Mutating an antibody against a Companilactobacillus DUF6877 protein

The surface covered by the starting antibody was a mostly helical face of a small DUF6877 domain-containing protein from Companilactobacillus, where nonpolar side chains lay among polar and charged ones. All structures and binding effects described here came from computation, and none was measured.

Target sequence: MNLNNDPIERLLEISDRLPITVLADIKSRMGDWMLSGGKKDDSYMWQQVKFAENWLIFNGGNSNEED

Starting antibody variable domains: VH: QVQLPESGPRLVKPSETLSLTCSVSGESIISVKSIWTWIRQHPGKGLEWIGNILFVIFANYSPSLKTRLTISIDTSKNQFYLRLNSATAADTAVYYCARIRFLKTGKILISLGMDVWGQGTTVTVSS VL: DIVMTQSPLSLPVTPGEPASISCRSSQSLLLSNGKDYLDWYLQKPGQSPQLLIYLASNRFSGVPDRFSGSGSGTYFTLKISRVEAEDVGVYYCMQILFLPLTFGQGTKVEIK

Backbone model:
Amino acid sequence: MNLNNDPIERLLEISDRLPITVLADIKSRMGDWMLSGGKKDDSYMWQQVKFAENWLIFNGGNSNEED
Amino acid sequence: QVQLPESGPRLVKPSETLSLTCSVSGESIISVKSIWTWIRQHPGKGLEWIGNILFVIFANYSPSLKTRLTISIDTSKNQFYLRLNSATAADTAVYYCARIRFLKTGKILISLGMDVWGQGTTVTVSS
Amino acid sequence: DIVMTQSPLSLPVTPGEPASISCRSSQSLLLSNGKDYLDWYLQKPGQSPQLLIYLASNRFSGVPDRFSGSGSGTYFTLKISRVEAEDVGVYYCMQILFLPLTFGQGTKVEIK
Repeated sequence: MNLNNDPIERLLEISDRLPITVLADIKSRMGDWMLSGGKKDDSYMWQQVKFAENWLIFNGGNSNEED
Repeated sequence: QVQLPESGPRLVKPSETLSLTCSVSGESIISVKSIWTWIRQHPGKGLEWIGNILFVIFANYSPSLKTRLTISIDTSKNQFYLRLNSATAADTAVYYCARIRFLKTGKILISLGMDVWGQGTTVTVSS
Repeated sequence: DIVMTQSPLSLPVTPGEPASISCRSSQSLLLSNGKDYLDWYLQKPGQSPQLLIYLASNRFSGVPDRFSGSGSGTYFTLKISRVEAEDVGVYYCMQILFLPLTFGQGTKVEIK
């Protein structure tokens, strides 16, 4: 078993904590990369995962409910 | 213009696999502006999202169906698919495919909703 | 999961009169971009659902201006200023912010 070295699998693990509009952005970027001949474990793919993780840190984190 | 006819067997025996096809016309299934989605509706009940295609080989699934559900895509046929293993009477429903449309505003996409739906196909799970 | 609760579940109406449907979400649907990720759909008898309102207040193309959406955060309203016979069916709100996507129970609008 890989130690989660697949960027797409990493994205799927956090996908339920991301807005679908963020997922749609990431999907389009990763999809375009792979359709243009890029590999699914290239650094560009990991950059998209990093973007998703940063979004969680700055915008969504651990559900900061204020009601 | 864009159309999403669903097709597949209308009667499925218990324990067998429910399999449906959504044929996309009028738009490429790899469009960056769209997410392709399955919705179902039990008799006399409301709407339930069951999953969507995220990438060519990856999908998001409803937690309640995740262990039995596969959603896949064939880009050469411009189709996406629903497979639900171990069907039971509780899976009897009208199944819809739908497109979630996105608009690019500057550098980010925003949702414009599920703007195109298939006509729906009724699947009955019965002996 | 974000729970969507509609009220009323049944709404008998007289043609020409206004109607109002409310939708409450268990979590805020307001994203940091200032948009509320809440849609309204109509399912007319025997038909597939059709989009009426996206992002809480934007009418989808071809939807009559008697339909309007409002609200923010956790509470949203769909209004029909003057109900017509063709407006009968089941109205659903849906949150389109986080997976799993979730619908309200539906509000059945009928002519009384």

Residues were numbered sequentially along each chain, without an antibody numbering scheme. The heavy chain lay along the target helix running from Ile20 onward and reached across to target Ile8, Leu12 and Ser15. The light chain covered the region around target Pro19. Each mutant was made from the current lead, initially the starting antibody, and compared with it.

Heavy-chain Ile57 to Asp, in CDR-H2, was expected to enhance affinity. The isoleucine had made no lasting contact, and the aspartate only grazed target Ile8 and Leu12, but the backbone of heavy-chain Leu54 gained a hydrogen bond to target Lys27. The benefit may have been indirect, with a polar residue at this peripheral site letting the loop settle differently. This mutant became the current lead.

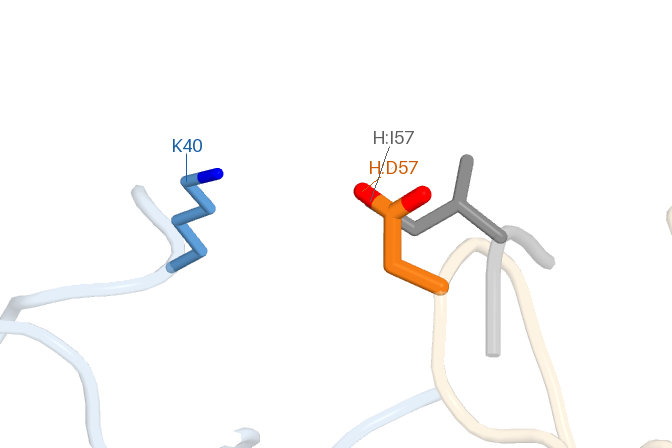
Heavy-chain Ile57 to Asp near target Lys40, with the old side chain in gray, the new one in orange and target residues in blue. These views use one predicted model apiece and draw its polar contacts as dashes; the description keeps to bonds found in a majority of the models.

Heavy-chain Leu54 to Asn, in the same loop, was disfavored by the calculation. Leucine had rested against target Leu23 and Lys27, whereas asparagine reached only Lys27. The backbone hydrogen bonds to that lysine from heavy-chain positions 31, 34 and 54 disappeared, and new contacts by neighboring CDR-H2 residues did not compensate. A polar amide probably suited this nonpolar spot poorly, and the lead kept its leucine.

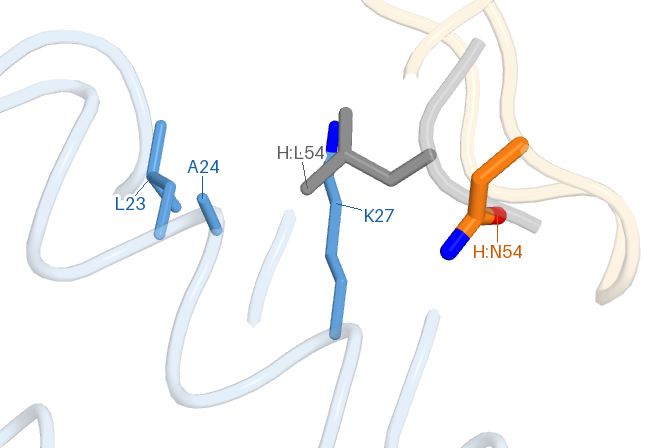
Heavy-chain Leu54 to Asn beside target Leu23, Ala24 and Lys27.

Heavy-chain Ile30 to Ser, in CDR-H1, left predicted affinity about the same. Isoleucine had just brushed target Leu35, and serine made no persistent contact. So marginal a touch seemed to be worth little, and the lead was unchanged.

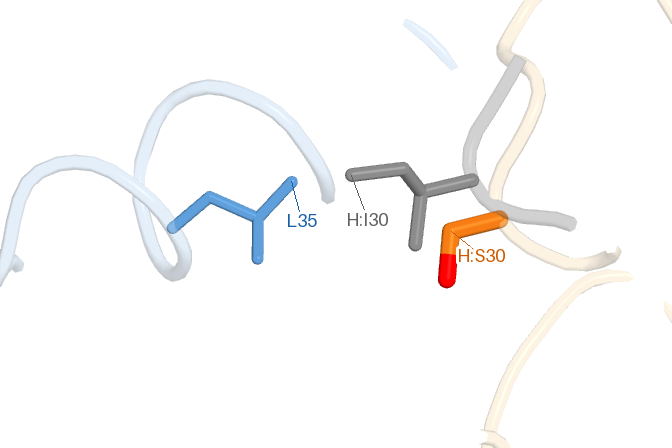
Heavy-chain Ile30 to Ser near target Leu35.

Heavy-chain Leu54 to Glu was expected to reduce affinity. Glutamate formed a salt bridge with target Lys27, yet it gave up target Leu23, and the same backbone hydrogen bonds were lost as with asparagine. Together, the two mutants suggested that leucine's nonpolar fit helped hold the surrounding backbone around the lysine, which mattered more than pairing its charge. Leucine was retained.

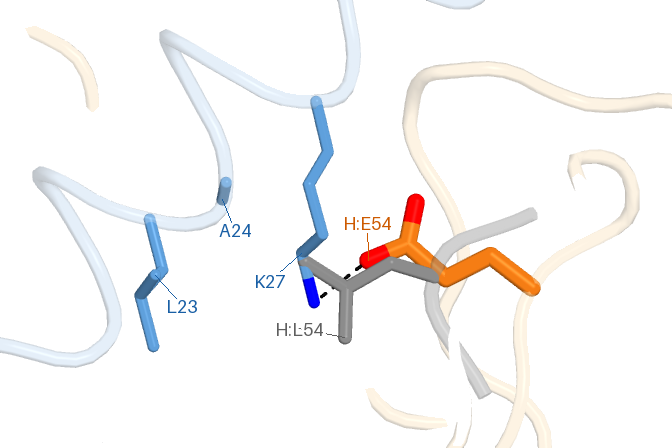
Heavy-chain Leu54 to Glu beside target Leu23, Ala24 and Lys27.

The calculation neither favored nor disfavored light-chain Gln27 to His, in CDR-L1. Glutamine had stayed clear of the target, while histidine met target Ser63 and Asn64 and hydrogen-bonded to the Asn64 backbone. Those residues belong to the polar C-terminal tail, which may be too mobile to offer much. The mutation was not kept.

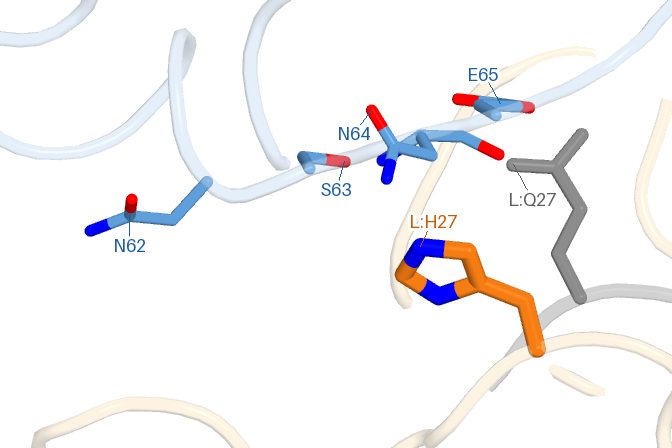
Light-chain Gln27 to His beside target Asn62, Ser63, Asn64 and Glu65.

Light-chain Tyr37 to Thr, also in CDR-L1, made little difference to predicted affinity. The tyrosine ring had leaned on target Thr21, which the shorter threonine did not reach. That contact appeared dispensable, although with nothing gained the lead kept tyrosine.

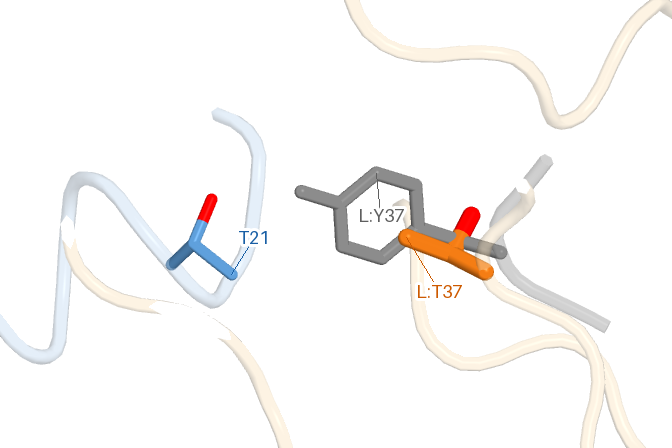
Light-chain Tyr37 to Thr near target Thr21.

For light-chain Leu31 to Asn, in the same loop, the expectation was reduced affinity. Leucine had nestled against target Pro19 and Trp55, but asparagine left both and only skimmed target Thr21. Proline and tryptophan rings offer nonpolar surfaces that a leucine probably covered better than a small amide could. The lead stayed as it was.

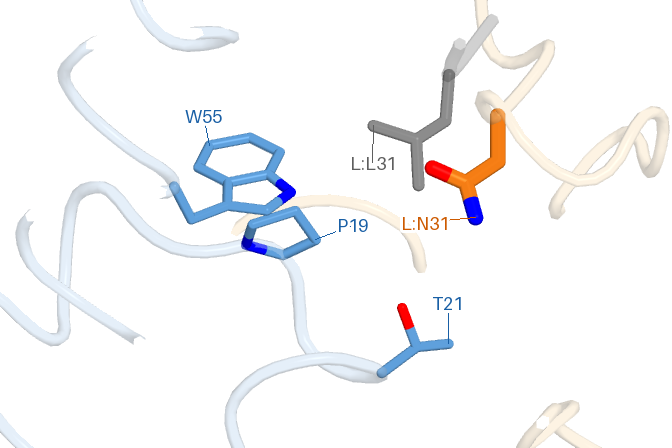
Light-chain Leu31 to Asn near target Pro19, Thr21 and Trp55.

Heavy-chain Ile100 to Leu, at the base of CDR-H3, was neutral in the calculation. A glancing contact with target Ile20 became a fuller one, but exchanging these equally sized, nonpolar side chains presumably changed little overall. It was not carried forward.

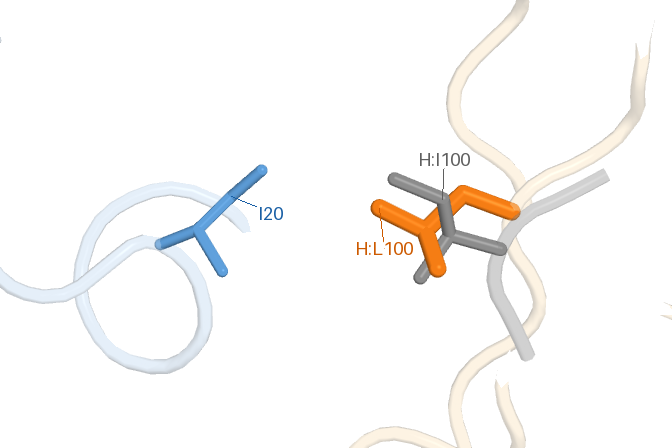
Heavy-chain Ile100 to Leu beside target Ile20.

Heavy-chain Ser111 to Ile, further along CDR-H3, was favored by the calculation. Serine had hardly reached target Thr21, whereas isoleucine sat against target Ile20, plausibly burying more of that hydrophobic side chain. Elsewhere, heavy-chain Lys104 gained a salt bridge with target Asp25, heavy-chain Phe58 reached target Ser15, and heavy-chain Val32 moved from target Ser28 to Asp32, while light-chain Phe98 lost target Arg17. The gain may therefore have included a wider adjustment of the fit. This mutant, carrying Asp57 and Ile111, became the current lead.

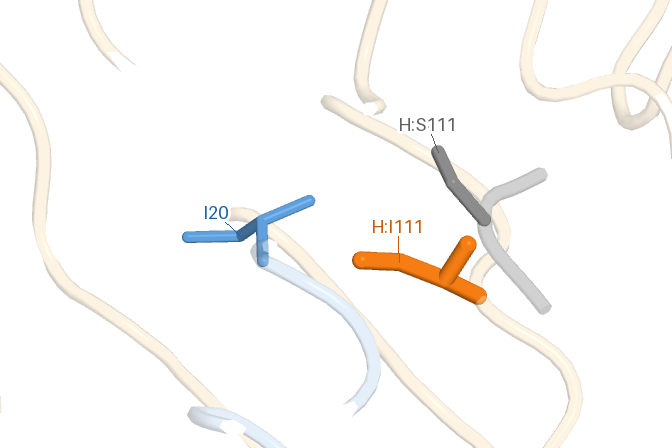
Heavy-chain Ser111 to Ile beside target Ile20.

With heavy-chain Ile30 to Phe, expected affinity hardly moved. In the current lead the isoleucine lay against target Leu35, and the larger ring lost that contact. Since neither serine nor phenylalanine had mattered, this position appeared tolerant, and isoleucine remained.

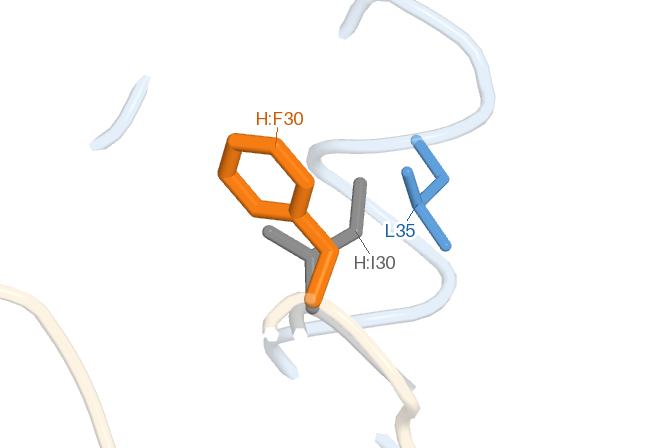
Heavy-chain Ile30 to Phe near target Leu35.

Light-chain Ser32 to Arg, in CDR-L1, also came out level in the calculation. Serine was by then only faintly in touch with target Asn59, and arginine instead hydrogen-bonded to the backbone of target Phe58. An exposed bond from a long, flexible side chain may have offered little over bonding to water. The lead was unchanged.

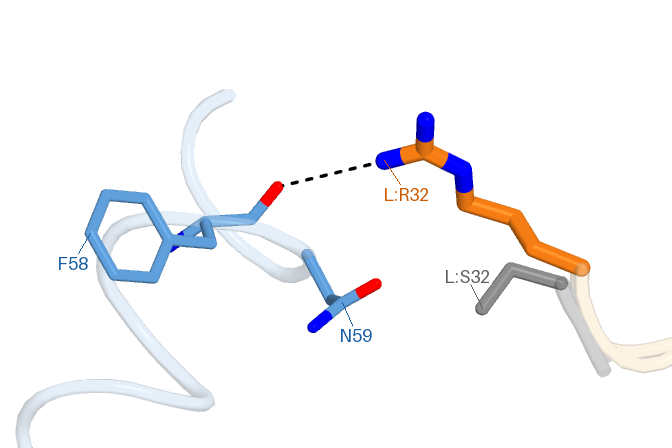
Light-chain Ser32 to Arg near target Phe58 and Asn59.

Heavy-chain Asp57 to Glu was not expected to alter affinity appreciably. Both acids merely grazed target Leu12, and a contact regained between light-chain Phe98 and target Arg17 brought no clear benefit. The indifference to length fitted the idea that polarity or charge mattered here more than a specific contact. Aspartate stayed.

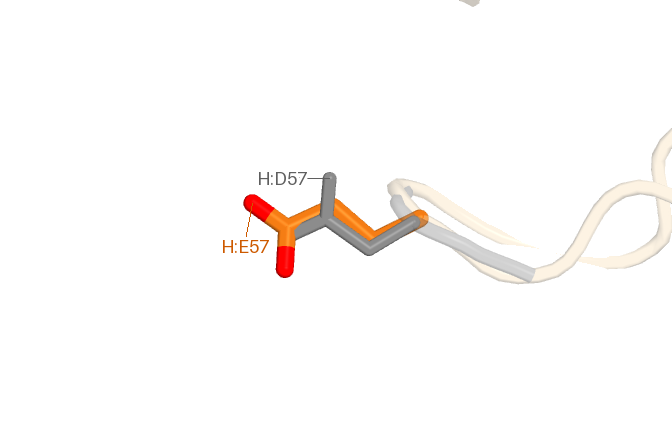
Heavy-chain Asp57 to Glu, with no target residue close enough to be drawn.

Heavy-chain Phe102 to Leu, in CDR-H3, was strongly disfavored by the calculation. Both side chains lay against target Ala24. Heavy-chain Val32 lost target Asp32, while heavy-chain Ile35 and Ile111 gained target Lys27 and Thr21, respectively. These shifts did not explain so large a penalty, though the broad ring may have filled the space above the small alanine or braced the loop better. Phenylalanine was kept.

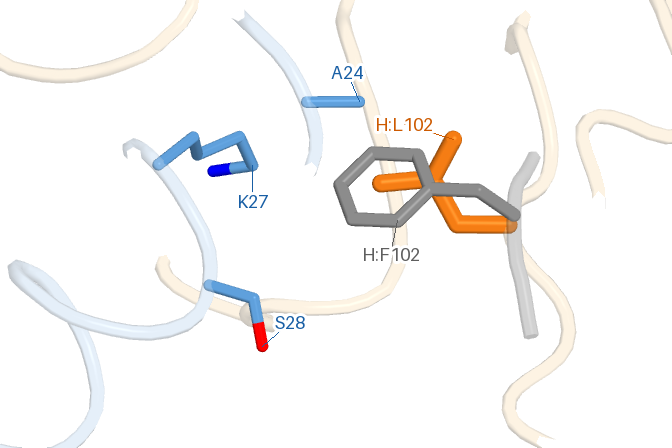
Heavy-chain Phe102 to Leu beside target Ala24, Lys27 and Ser28.

Light-chain Phe98 to Ile, in CDR-L3, had no clear effect on predicted affinity. The ring had covered target Leu18 and Pro19, whereas isoleucine scarcely met Pro19. A new salt bridge between heavy-chain Lys66 and target Asp16 may have offset the loss, so the ring could not be assumed unimportant. The mutation was not adopted.

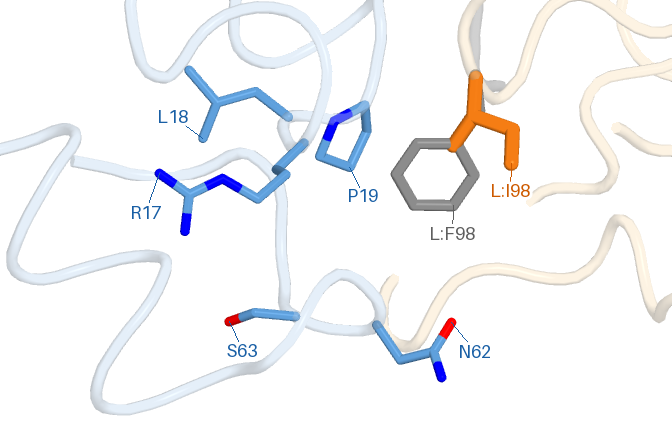
Light-chain Phe98 to Ile near target Arg17, Leu18, Pro19, Asn62 and Ser63.

Heavy-chain Phe55 to Arg, in CDR-H2, was expected to reduce affinity sharply. Phenylalanine had occupied a patch formed by target Lys27, Met30 and Met34. Arginine left it for target Gly31 and a salt bridge with target Asp32, while heavy-chain Val32 lost its hold on those residues and heavy-chain Ile35 lost target Ala24. The methionine-lined patch seemed to need a nonpolar occupant, and an exposed ion pair was a poor substitute. The lead was retained.

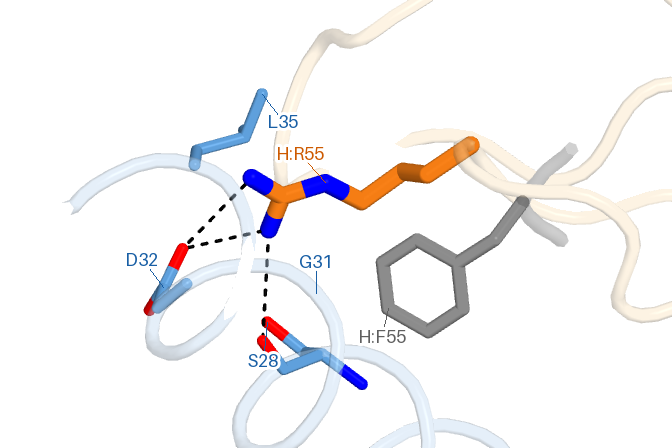
Heavy-chain Phe55 to Arg near target Ser28, Gly31, Asp32 and Leu35, with the old binder laid onto the new pose.

The calculation heavily disfavored heavy-chain Ile35 to Gly, in CDR-H1. Isoleucine had covered target Ala24, and glycine made no stable contact. Heavy-chain Phe55 also slipped from target Lys27 and Met30 toward Gly31. Removing the side chain probably left a gap and loosened the loop, disturbing its neighbors. Isoleucine stayed in the lead.

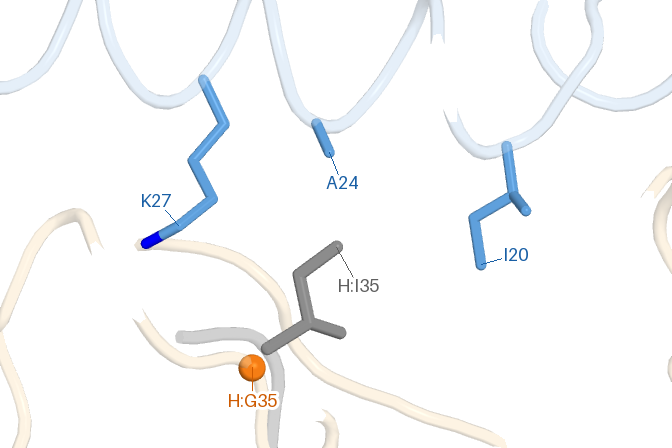
Heavy-chain Ile35 to Gly near target Ile20, Ala24 and Lys27.

Enhanced affinity was expected for heavy-chain Phe55 to Leu. Leucine kept the contacts with target Lys27, Met30 and Met34. Heavy-chain Phe102 now reached target Lys27, heavy-chain Ile111 reached target Thr21 and light-chain Phe98 regained target Arg17, although heavy-chain Phe58 left target Ser15. Unlike arginine, leucine preserved the nonpolar character, and its smaller size may have allowed a closer fit. This mutant became the current lead.

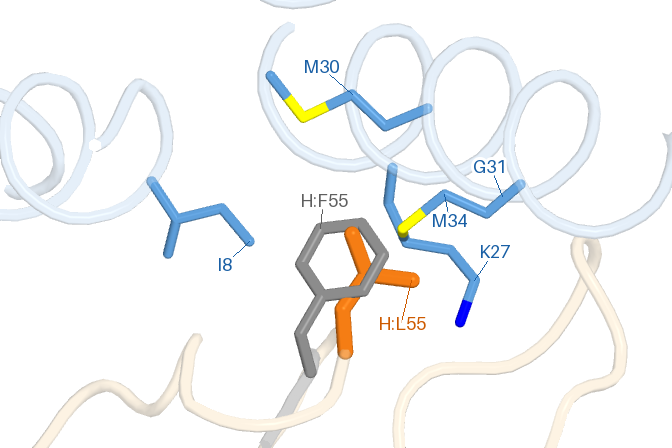
Heavy-chain Phe55 to Leu among target Ile8, Lys27, Met30, Gly31 and Met34.

Heavy-chain Thr105 to Val, in CDR-H3, left expected affinity essentially unchanged. Neither residue engaged the target, so replacing a hydroxyl with a methyl group probably had little to act on. Threonine was kept.

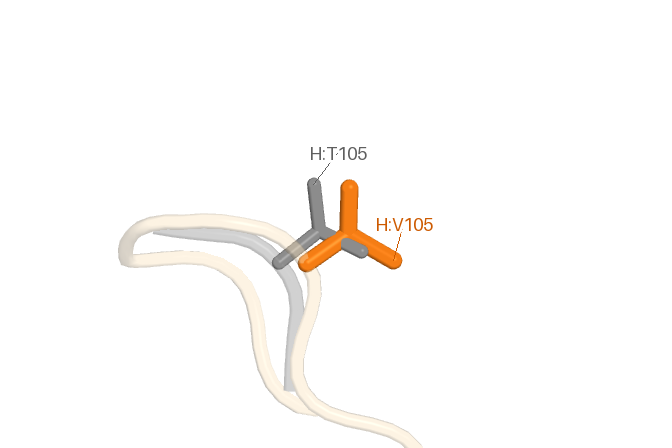
Heavy-chain Thr105 to Val, with no target residue close enough to be drawn.

The best design overall carried three heavy-chain mutations: Phe55 to Leu, Ile57 to Asp and Ser111 to Ile. It was strongly favored over the starting antibody by the calculation, and its interface was predicted with confidence.

Final sequences: VH: QVQLPESGPRLVKPSETLSLTCSVSGESIISVKSIWTWIRQHPGKGLEWIGNILLVDFANYSPSLKTRLTISIDTSKNQFYLRLNSATAADTAVYYCARIRFLKTGKILIILGMDVWGQGTTVTVSS VL: DIVMTQSPLSLPVTPGEPASISCRSSQSLLLSNGKDYLDWYLQKPGQSPQLLIYLASNRFSGVPDRFSGSGSGTYFTLKISRVEAEDVGVYYCMQILFLPLTFGQGTKVEIK

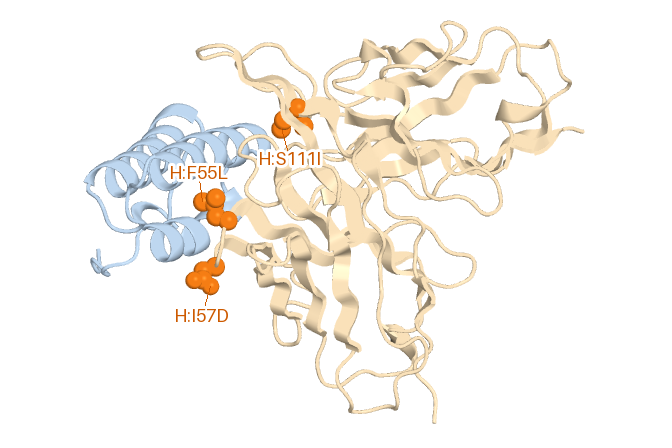
The whole final complex, with the target in pale blue, the binder in pale orange and the side chains that differ from the start as orange spheres.

The predictions favored well-fitted nonpolar side chains along this target's helical face. Heavy-chain positions 54 and 55 suited leucine, against target Leu23 and Lys27 and against target Lys27, Met30 and Met34, respectively. Target Ala24 called for the bulk of heavy-chain Ile35 and the ring of heavy-chain Phe102, target Ile20 for a hydrophobe such as heavy-chain Ile111, and target Pro19 for light-chain Leu31. The favored designs also held target Lys27 through backbone hydrogen bonds from heavy-chain Ser31, Ser34 and Leu54, and carried an acid at the peripheral heavy-chain position 57. The calculation argued against shrinking the side chains over target Ala24 and against trading nonpolar contacts for amides or charges, even when a salt bridge resulted. New hydrogen bonds toward the target's C-terminal end brought no predicted gain.